Editing a minibinder against a CesT family chaperone

The starting design is a 92-residue minibinder that lays a strand alongside a strand of its target and rests a helix against the target's helices. That target is a Tir chaperone protein (CesT) family protein from Succinivibrio dextrinosolvens.

Target sequence: MNEQELVEAFGKRIGLPGLSLGDEQCCAVTFDQDEVIIDHENNHLFLFSELGSASGHEKLYTTMLEANHLGQSSGFGSIGLDPERGCFTLTRVLVGPYDLKLFTEQVSLFVKNVRYWKRYLTEN

Starting design: RRRYRLSRETAVARLREILAAGPSAEGAEPVDDEEAAELRERLREEGLSEDEIDHIFEKRPLALETALMVFGPDVSPAEEARRRERRERRRR

Backbone model:
Amino acid sequence: MNEQELVEAFGKRIGLPGLSLGDEQCCAVTFDQDEVIIDHENNHLFLFSELGSASGHEKLYTTMLEANHLGQSSGFGSIGLDPERGCFTLTRVLVGPYDLKLFTEQVSLFVKNVRYWKRYLTEN
Amino acid sequence: RRRYRLSRETAVARLREILAAGPSAEGAEPVDDEEAAELRERLREEGLSEDEIDHIFEKRPLALETALMVFGPDVSPAEEARRRERRERRRR
Repeated sequence: MNEQELVEAFGKRIGLPGLSLGDEQCCAVTFDQDEVIIDHENNHLFLFSELGSASGHEKLYTTMLEANHLGQSSGFGSIGLDPERGCFTLTRVLVGPYDLKLFTEQVSLFVKNVRYWKRYLTEN
Repeated sequence: RRRYRLSRETAVARLREILAAGPSAEGAEPVDDEEAAELRERLREEGLSEDEIDHIFEKRPLALETALMVFGPDVSPAEEARRRERRERRRR
């Protein structure tokens, strides 16, 4: 299945039967309180979320680099710094061939890591 | 871009739909005991019965993944591994 079909099937699977990338090849899904952007570009799917302001957290840069090491504390994604918005971000890149069950697990893992790092920033 | 919301209410409704559809043979990733306990408590807070919660963990991998997306705790894989290691030391 292609990216459009995958996202539509994912929506039906989790109880959002209208979920679609649409003409913009991008949608946002909020899981309780955590927004995840699903973006399609050039045979890649991107999962993206803002984690929180990096202002006042410069001492955490080393922690973020360590979390990225082998993907061990980033859910196999990338913790980044958006220079224009001044915030930490989480991104995961997925490529085909796609499996709906695996994609669902990958999104679940992504949300778990978004929640963890948002809380980490609030507490530190 | 279009925005969608899988709220707590929507997720509970979906979980009950999946439970009503009957058992599934699909496998699921094991959930850490501490993570499972926290998820069970959150599901109780949303009004699910003990029977519904048991079915989510035992017979409905799709329901478990859906519940984790909405109600899952925020423990990282690295922290989960450290918690598991500490528990194993106490058993010894």

Every structure and every change in binding here comes from a model's predictions, with nothing measured at the bench.

On the binder's strand, Tyr4 and Leu6 pair their backbones with target Ala28, Thr30 and Asp32. From its fourth helix, Met69 reaches a hydrophobic patch around target Phe10, Ile14 and Phe31, while the nearby backbone hydrogen-bonds to target Arg115. Salt bridges flank these contacts. Target residues are always labelled as such; all others belong to the binder.

Round 1 puts lysine in place of Arg1 and histidine in place of Arg2. By the model, binding is about as likely as before. Both residues keep their backbone hydrogen bonds, to target Glu24 and Ala28 respectively, which may explain the tolerance. Glu26 loses its salt bridge to target Arg13. The starting design remains the current lead.

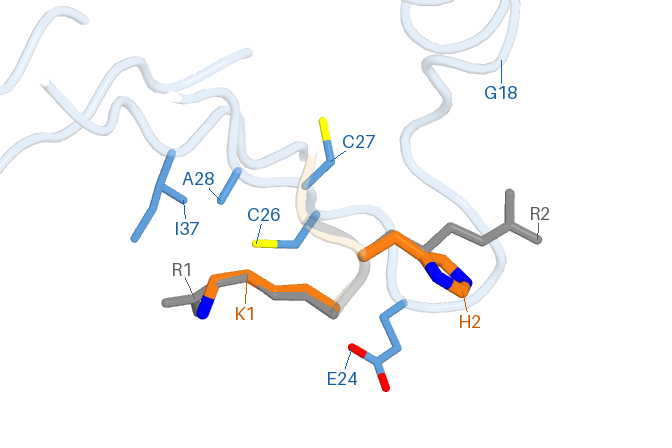
Lysine in place of Arg1 and histidine in place of Arg2, with old side chains gray, new ones orange, and target residues including Glu24, Cys27 and Ala28 blue. Here and below, any dashes link polar atoms that lie close in one sampled model; a bond that most other predictions lack is treated as absent in the text.

Round 2 tries threonine in place of Tyr4 and aspartate in place of Glu65, and the model finds the design less likely to bind. Thr4 keeps the strand pairing and touches target Val29, but gives up tyrosine's contacts with target Gly18, Leu19, Ser20 and Cys27. Asp65 trades a hydrogen bond to target Ser108 for a salt bridge with target Arg13. Either side chain may be too short.

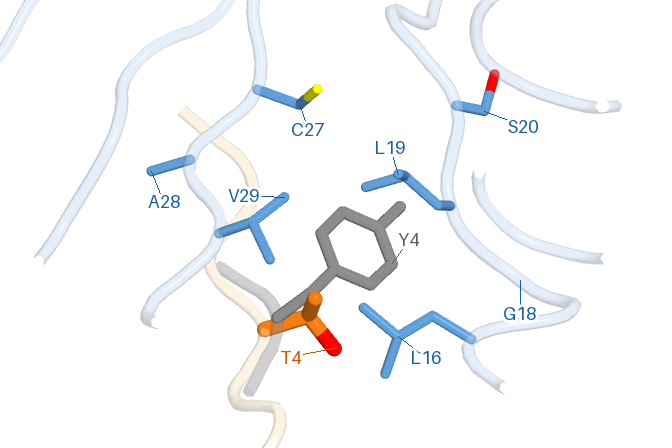
Threonine in place of Tyr4, with target Gly18, Leu19, Ser20 and Val29.

Round 3 has tyrosine in place of Leu62 and histidine in place of Phe71. Predicted binding becomes less likely. Tyr62 extends beyond target Arg13 to target Leu100, Lys101 and Thr104, but Glu26 loses its salt bridge and Met69 leaves target Ile14. Position 71 has no lasting contact either way, so any effect there may come through the binder's fold.

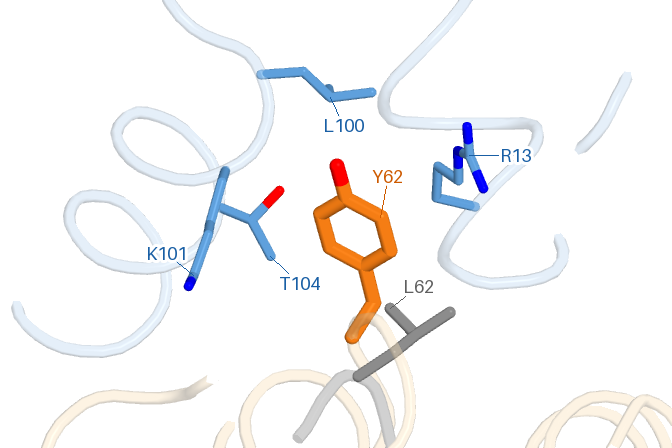
Tyrosine in place of Leu62, with target Arg13, Leu100, Lys101 and Thr104.

In round 4, glutamate in place of Arg14 and tryptophan in place of Val75 leave the design less likely to bind, by the model. Arg14 hydrogen-bonds to the backbone of target Lys12 and Arg13, near a helix end where exposed carbonyls generally suit a positive charge. Glu14 only touches target Gly15. That loss plausibly outweighs Trp75's closer fit against target Lys112 and Tyr116.

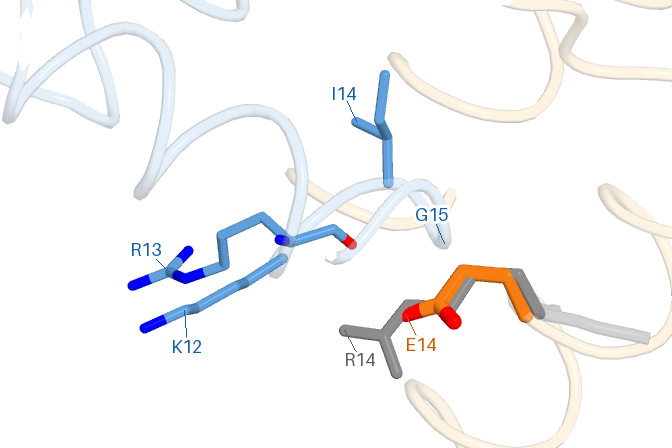
Glutamate in place of Arg14, with target Lys12 through Gly15.

Round 5 brings glutamate in place of Arg1 and threonine in place of Val70. The model rates binding less likely. Glu1 loses the hydrogen bond to target Glu24 and only grazes that surface, perhaps because the acids repel. Thr70 preserves the backbone bond to target Arg115, though it may carry a cost of its own.

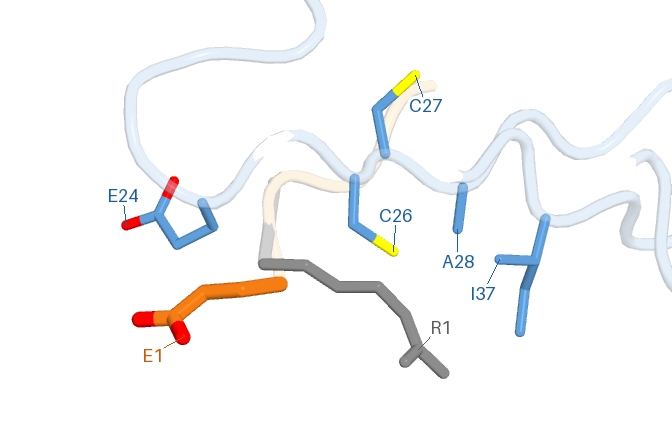
Glutamate in place of Arg1, with target Glu24, Cys26, Cys27 and Ile37.

Round 6 combines phenylalanine in place of Glu26 with asparagine in place of Leu62. This design is far less likely to bind, by the model, which cannot place it reliably on the target. Both original residues meet target Arg13, one by charge and one by nonpolar contact. Removing them together may be the problem, but there are no trustworthy new contacts to check.

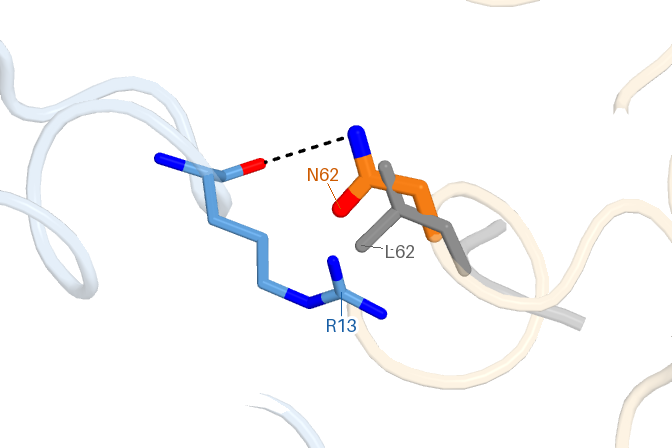
Asparagine in place of Leu62, with target Arg13.

Round 7 sets tyrosine in place of Arg8 and aspartate in place of Glu35. The computed likelihood of binding drops sharply, and the binder's placement is again uncertain. The original residues form salt bridges with target Asp32 and Lys112 respectively. Tyrosine lacks the charge and aspartate may lack the reach, but their effects cannot be separated.

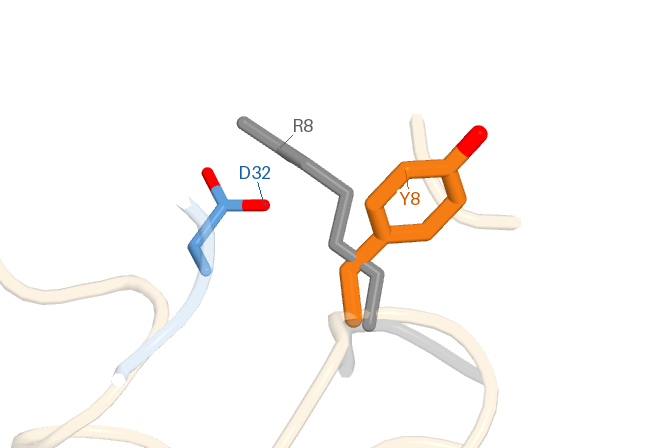
Tyrosine in place of Arg8, with target Asp32.

Round 8 puts glutamate in place of Gly27 and leucine in place of Glu80. The design is more likely to bind, by the model, and becomes the current lead. Position 27 keeps its backbone hydrogen bond to target Lys101. Where Glu80 had no stable contact, Leu80 lies against target Lys112, presumably along its hydrocarbon stem. Replacing glycine may also stiffen the loop, so either edit could contribute.

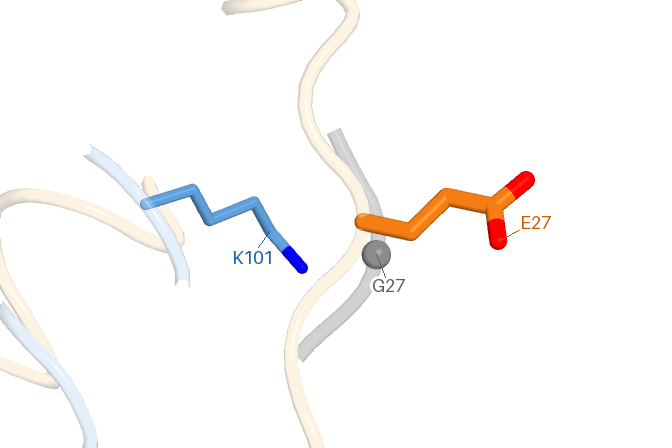
Glutamate in place of Gly27, with target Lys101.

Round 9 tries glutamine in place of both Glu27 and Val70. The model judges binding far less likely. The backbone bonds to target Lys101 and Arg115 survive, and Gln70 even adds a hydrogen bond to the backbone of target Asp32, while Leu6 slips off target Ile14. These contacts do not explain so large a drop.

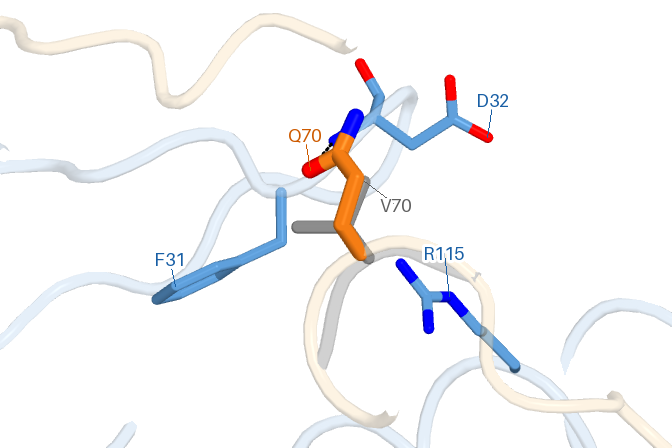
Glutamine in place of Val70, with target Phe31, Asp32 and Arg115.

In round 10, phenylalanine in place of Tyr4 and methionine in place of Arg5 leave the predicted chance of binding about level. The ring still covers target Gly18, Leu19 and Cys27, and Met5 still meets target Thr30. The old side chains' hydrogen bonds to the target backbone vanish, suggesting that they are dispensable. Neither edit is kept.

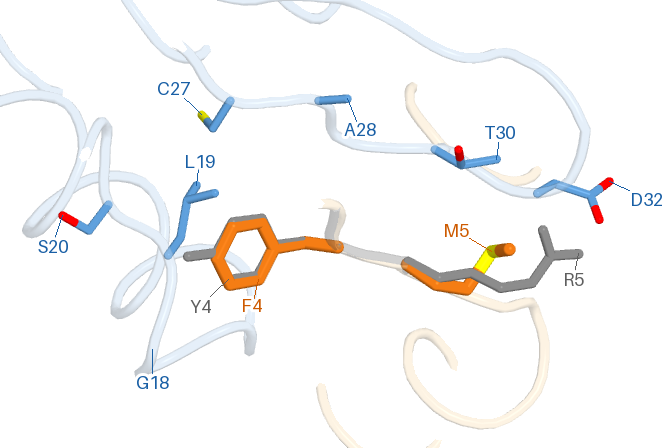
Phenylalanine in place of Tyr4 and methionine in place of Arg5, with target Gly18, Leu19, Thr30 and Asp32.

Round 11 has isoleucine in place of Arg1 and tyrosine in place of Leu6. Binding is less likely, by the model. Ile1 loses touch with target Ile37. Tyr6 stays among target Ile14, Leu16 and Phe31 and adds a hydrogen bond, but neighbouring Arg5 lets go of target Thr30 and Asp32. The larger ring may crowd the strand.

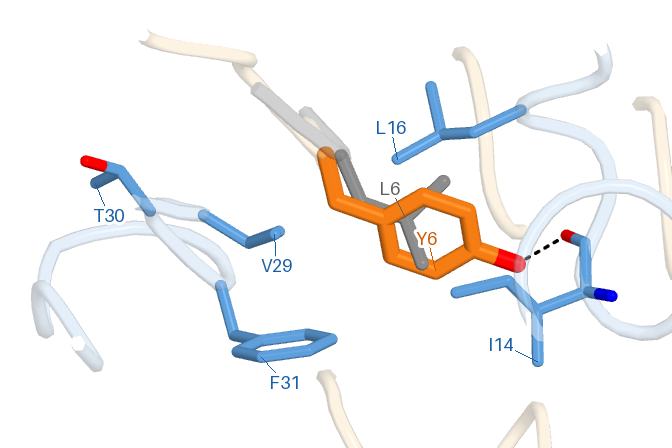
Tyrosine in place of Leu6, with target Ile14, Leu16 and Phe31.

Round 12 brings leucine in place of Tyr4 and asparagine in place of Ser76. The model sees little change in the likelihood of binding, so the current lead stands. Leu4 lacks tyrosine's side-chain hydrogen bonds but nestles against target Leu16, Gly18 and Leu19, suggesting that hydrophobic bulk can suffice here. Asn76 adds a hydrogen bond to target Tyr116.

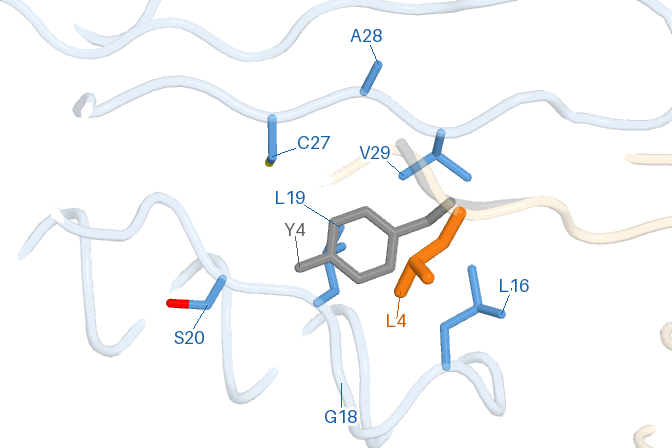
Leucine in place of Tyr4, with target Leu16, Gly18 and Leu19.

Round 13 pairs isoleucine in place of Met69 with glutamate in place of Leu80. The design is about equally likely to bind, by the model, and is set aside. Ile69 holds target Phe10, Phe31 and Ser108 but no longer reaches target Ile14, Thr104 or Val107. The restored Glu80 now forms a salt bridge with target Lys112, so leucine may not be essential there.

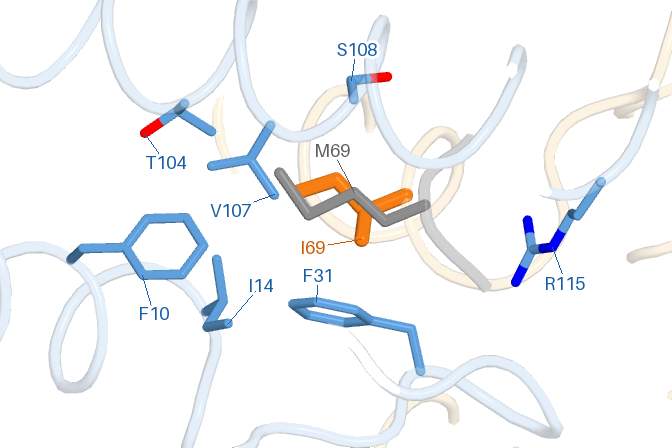
Isoleucine in place of Met69, with target Phe10, Ile14, Phe31 and Ser108.

Round 14 sets valine in place of Thr66 and aspartate in place of Ser76. Predicted binding grows more likely, and both edits join the current lead. Thr66 only brushes target Arg13 and Ile14, whereas valine, with a methyl for the hydroxyl, settles against that isoleucine. Asp76 stays on target Tyr116, and its charge may suit this basic target helix. Neither edit is tested alone.

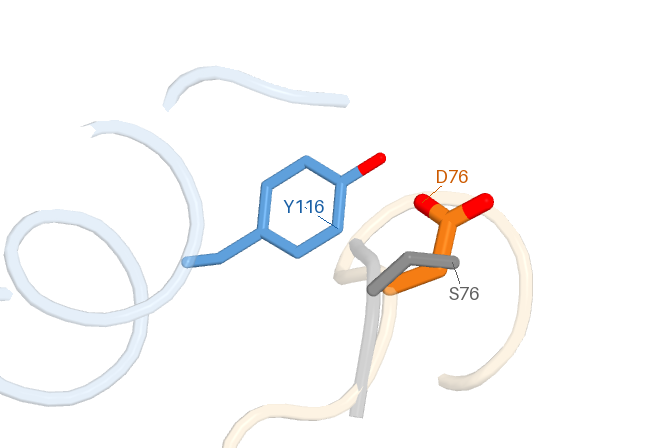
Aspartate in place of Ser76, with target Tyr116.

Round 15 tries alanine in place of Asp74 and isoleucine in place of Val75. The model finds this design more likely to bind, making it the current lead. Ala74 stays against target Arg115 and Arg119, exchanging a salt bridge with the latter for a backbone hydrogen bond. Position 75 still only skims target Tyr116. Elsewhere, Glu65 closes on target Ser108 and Met69 leaves target Phe10 and Thr104, so the gain may reflect a small reseating of the binder.

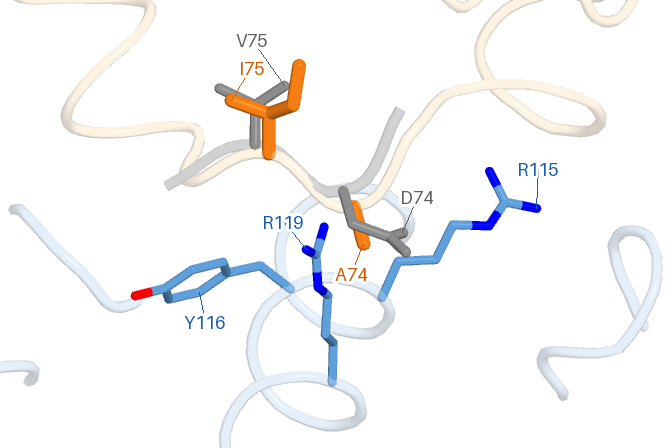
Alanine in place of Asp74 and isoleucine in place of Val75, with target Arg115, Tyr116 and Arg119.

Round 16 puts phenylalanine in place of both Arg1 and Tyr4. Modelled binding is about as likely as before, and the current lead holds. Phe1 retains arginine's contacts and spreads onto target Glu24 and Ala28, so a positive charge seems unnecessary there. Phe4 again keeps the ring contacts without the hydroxyl's bonds.

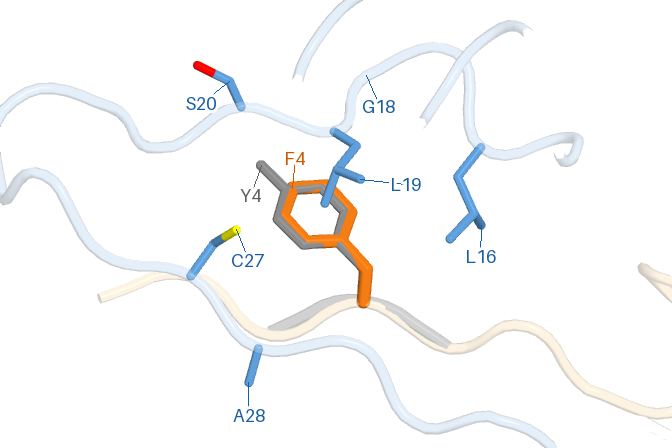
Phenylalanine in place of Tyr4, with target Gly18, Leu19, Ser20 and Cys27.

Round 17 has valine in place of both Arg3 and Ala74. By the model, the chance of binding hardly moves, and neither edit is kept. Val3 swaps a salt bridge with target Glu35 for contact with target Ala28. Val74 gains target Tyr116 but loses the backbone bond to target Arg119. These exchanges may roughly cancel.

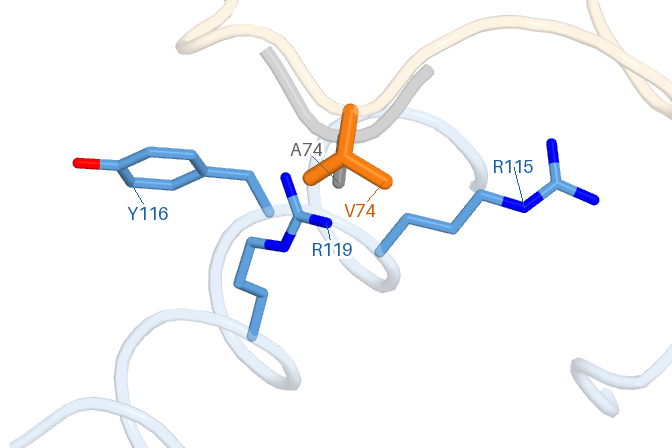
Valine in place of Ala74, with target Arg115, Tyr116 and Arg119.

The best design overall is the one from round 15, carrying the new residues Glu27, Val66, Ala74, Ile75, Asp76 and Leu80. By the model, it is far more likely to bind than the start, and its interface is predicted with confidence.

Final design: RRRYRLSRETAVARLREILAAGPSAEEAEPVDDEEAAELRERLREEGLSEDEIDHIFEKRPLALEVALMVFGPAIDPAELARRRERRERRRR

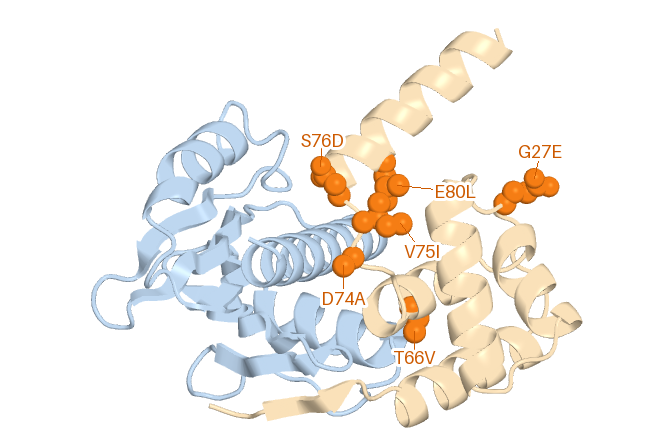
The final complex, with the target pale blue, the binder pale orange, and side chains that differ from the start as orange spheres.

The predictions favor a binder strand paired with target Ala28, Thr30 and Asp32. It carries a sizeable hydrophobic residue at position 4, where tyrosine, phenylalanine and leucine all serve, and leucine at position 6. Leu6, Val66 and Met69 cover the patch around target Ile14 and Phe31, with isoleucine apparently tolerated at 69. Along the target helix from Lys112 to Arg119, the favored arrangement has backbone hydrogen bonds to the arginines, a small nonpolar residue at binder position 74 and aspartate at 76.

The predictions also favor keeping Arg14 at the target's helix end, Glu65 on target Ser108, Leu62 on target Arg13, and the salt bridges of Arg8, Glu26 and Glu35. Because every edit came paired, the warnings are provisional: avoid an acid at position 1 or 14, a small polar residue at 4, a bulky ring at 6 or 62, and polar replacements for Leu62 or Val70.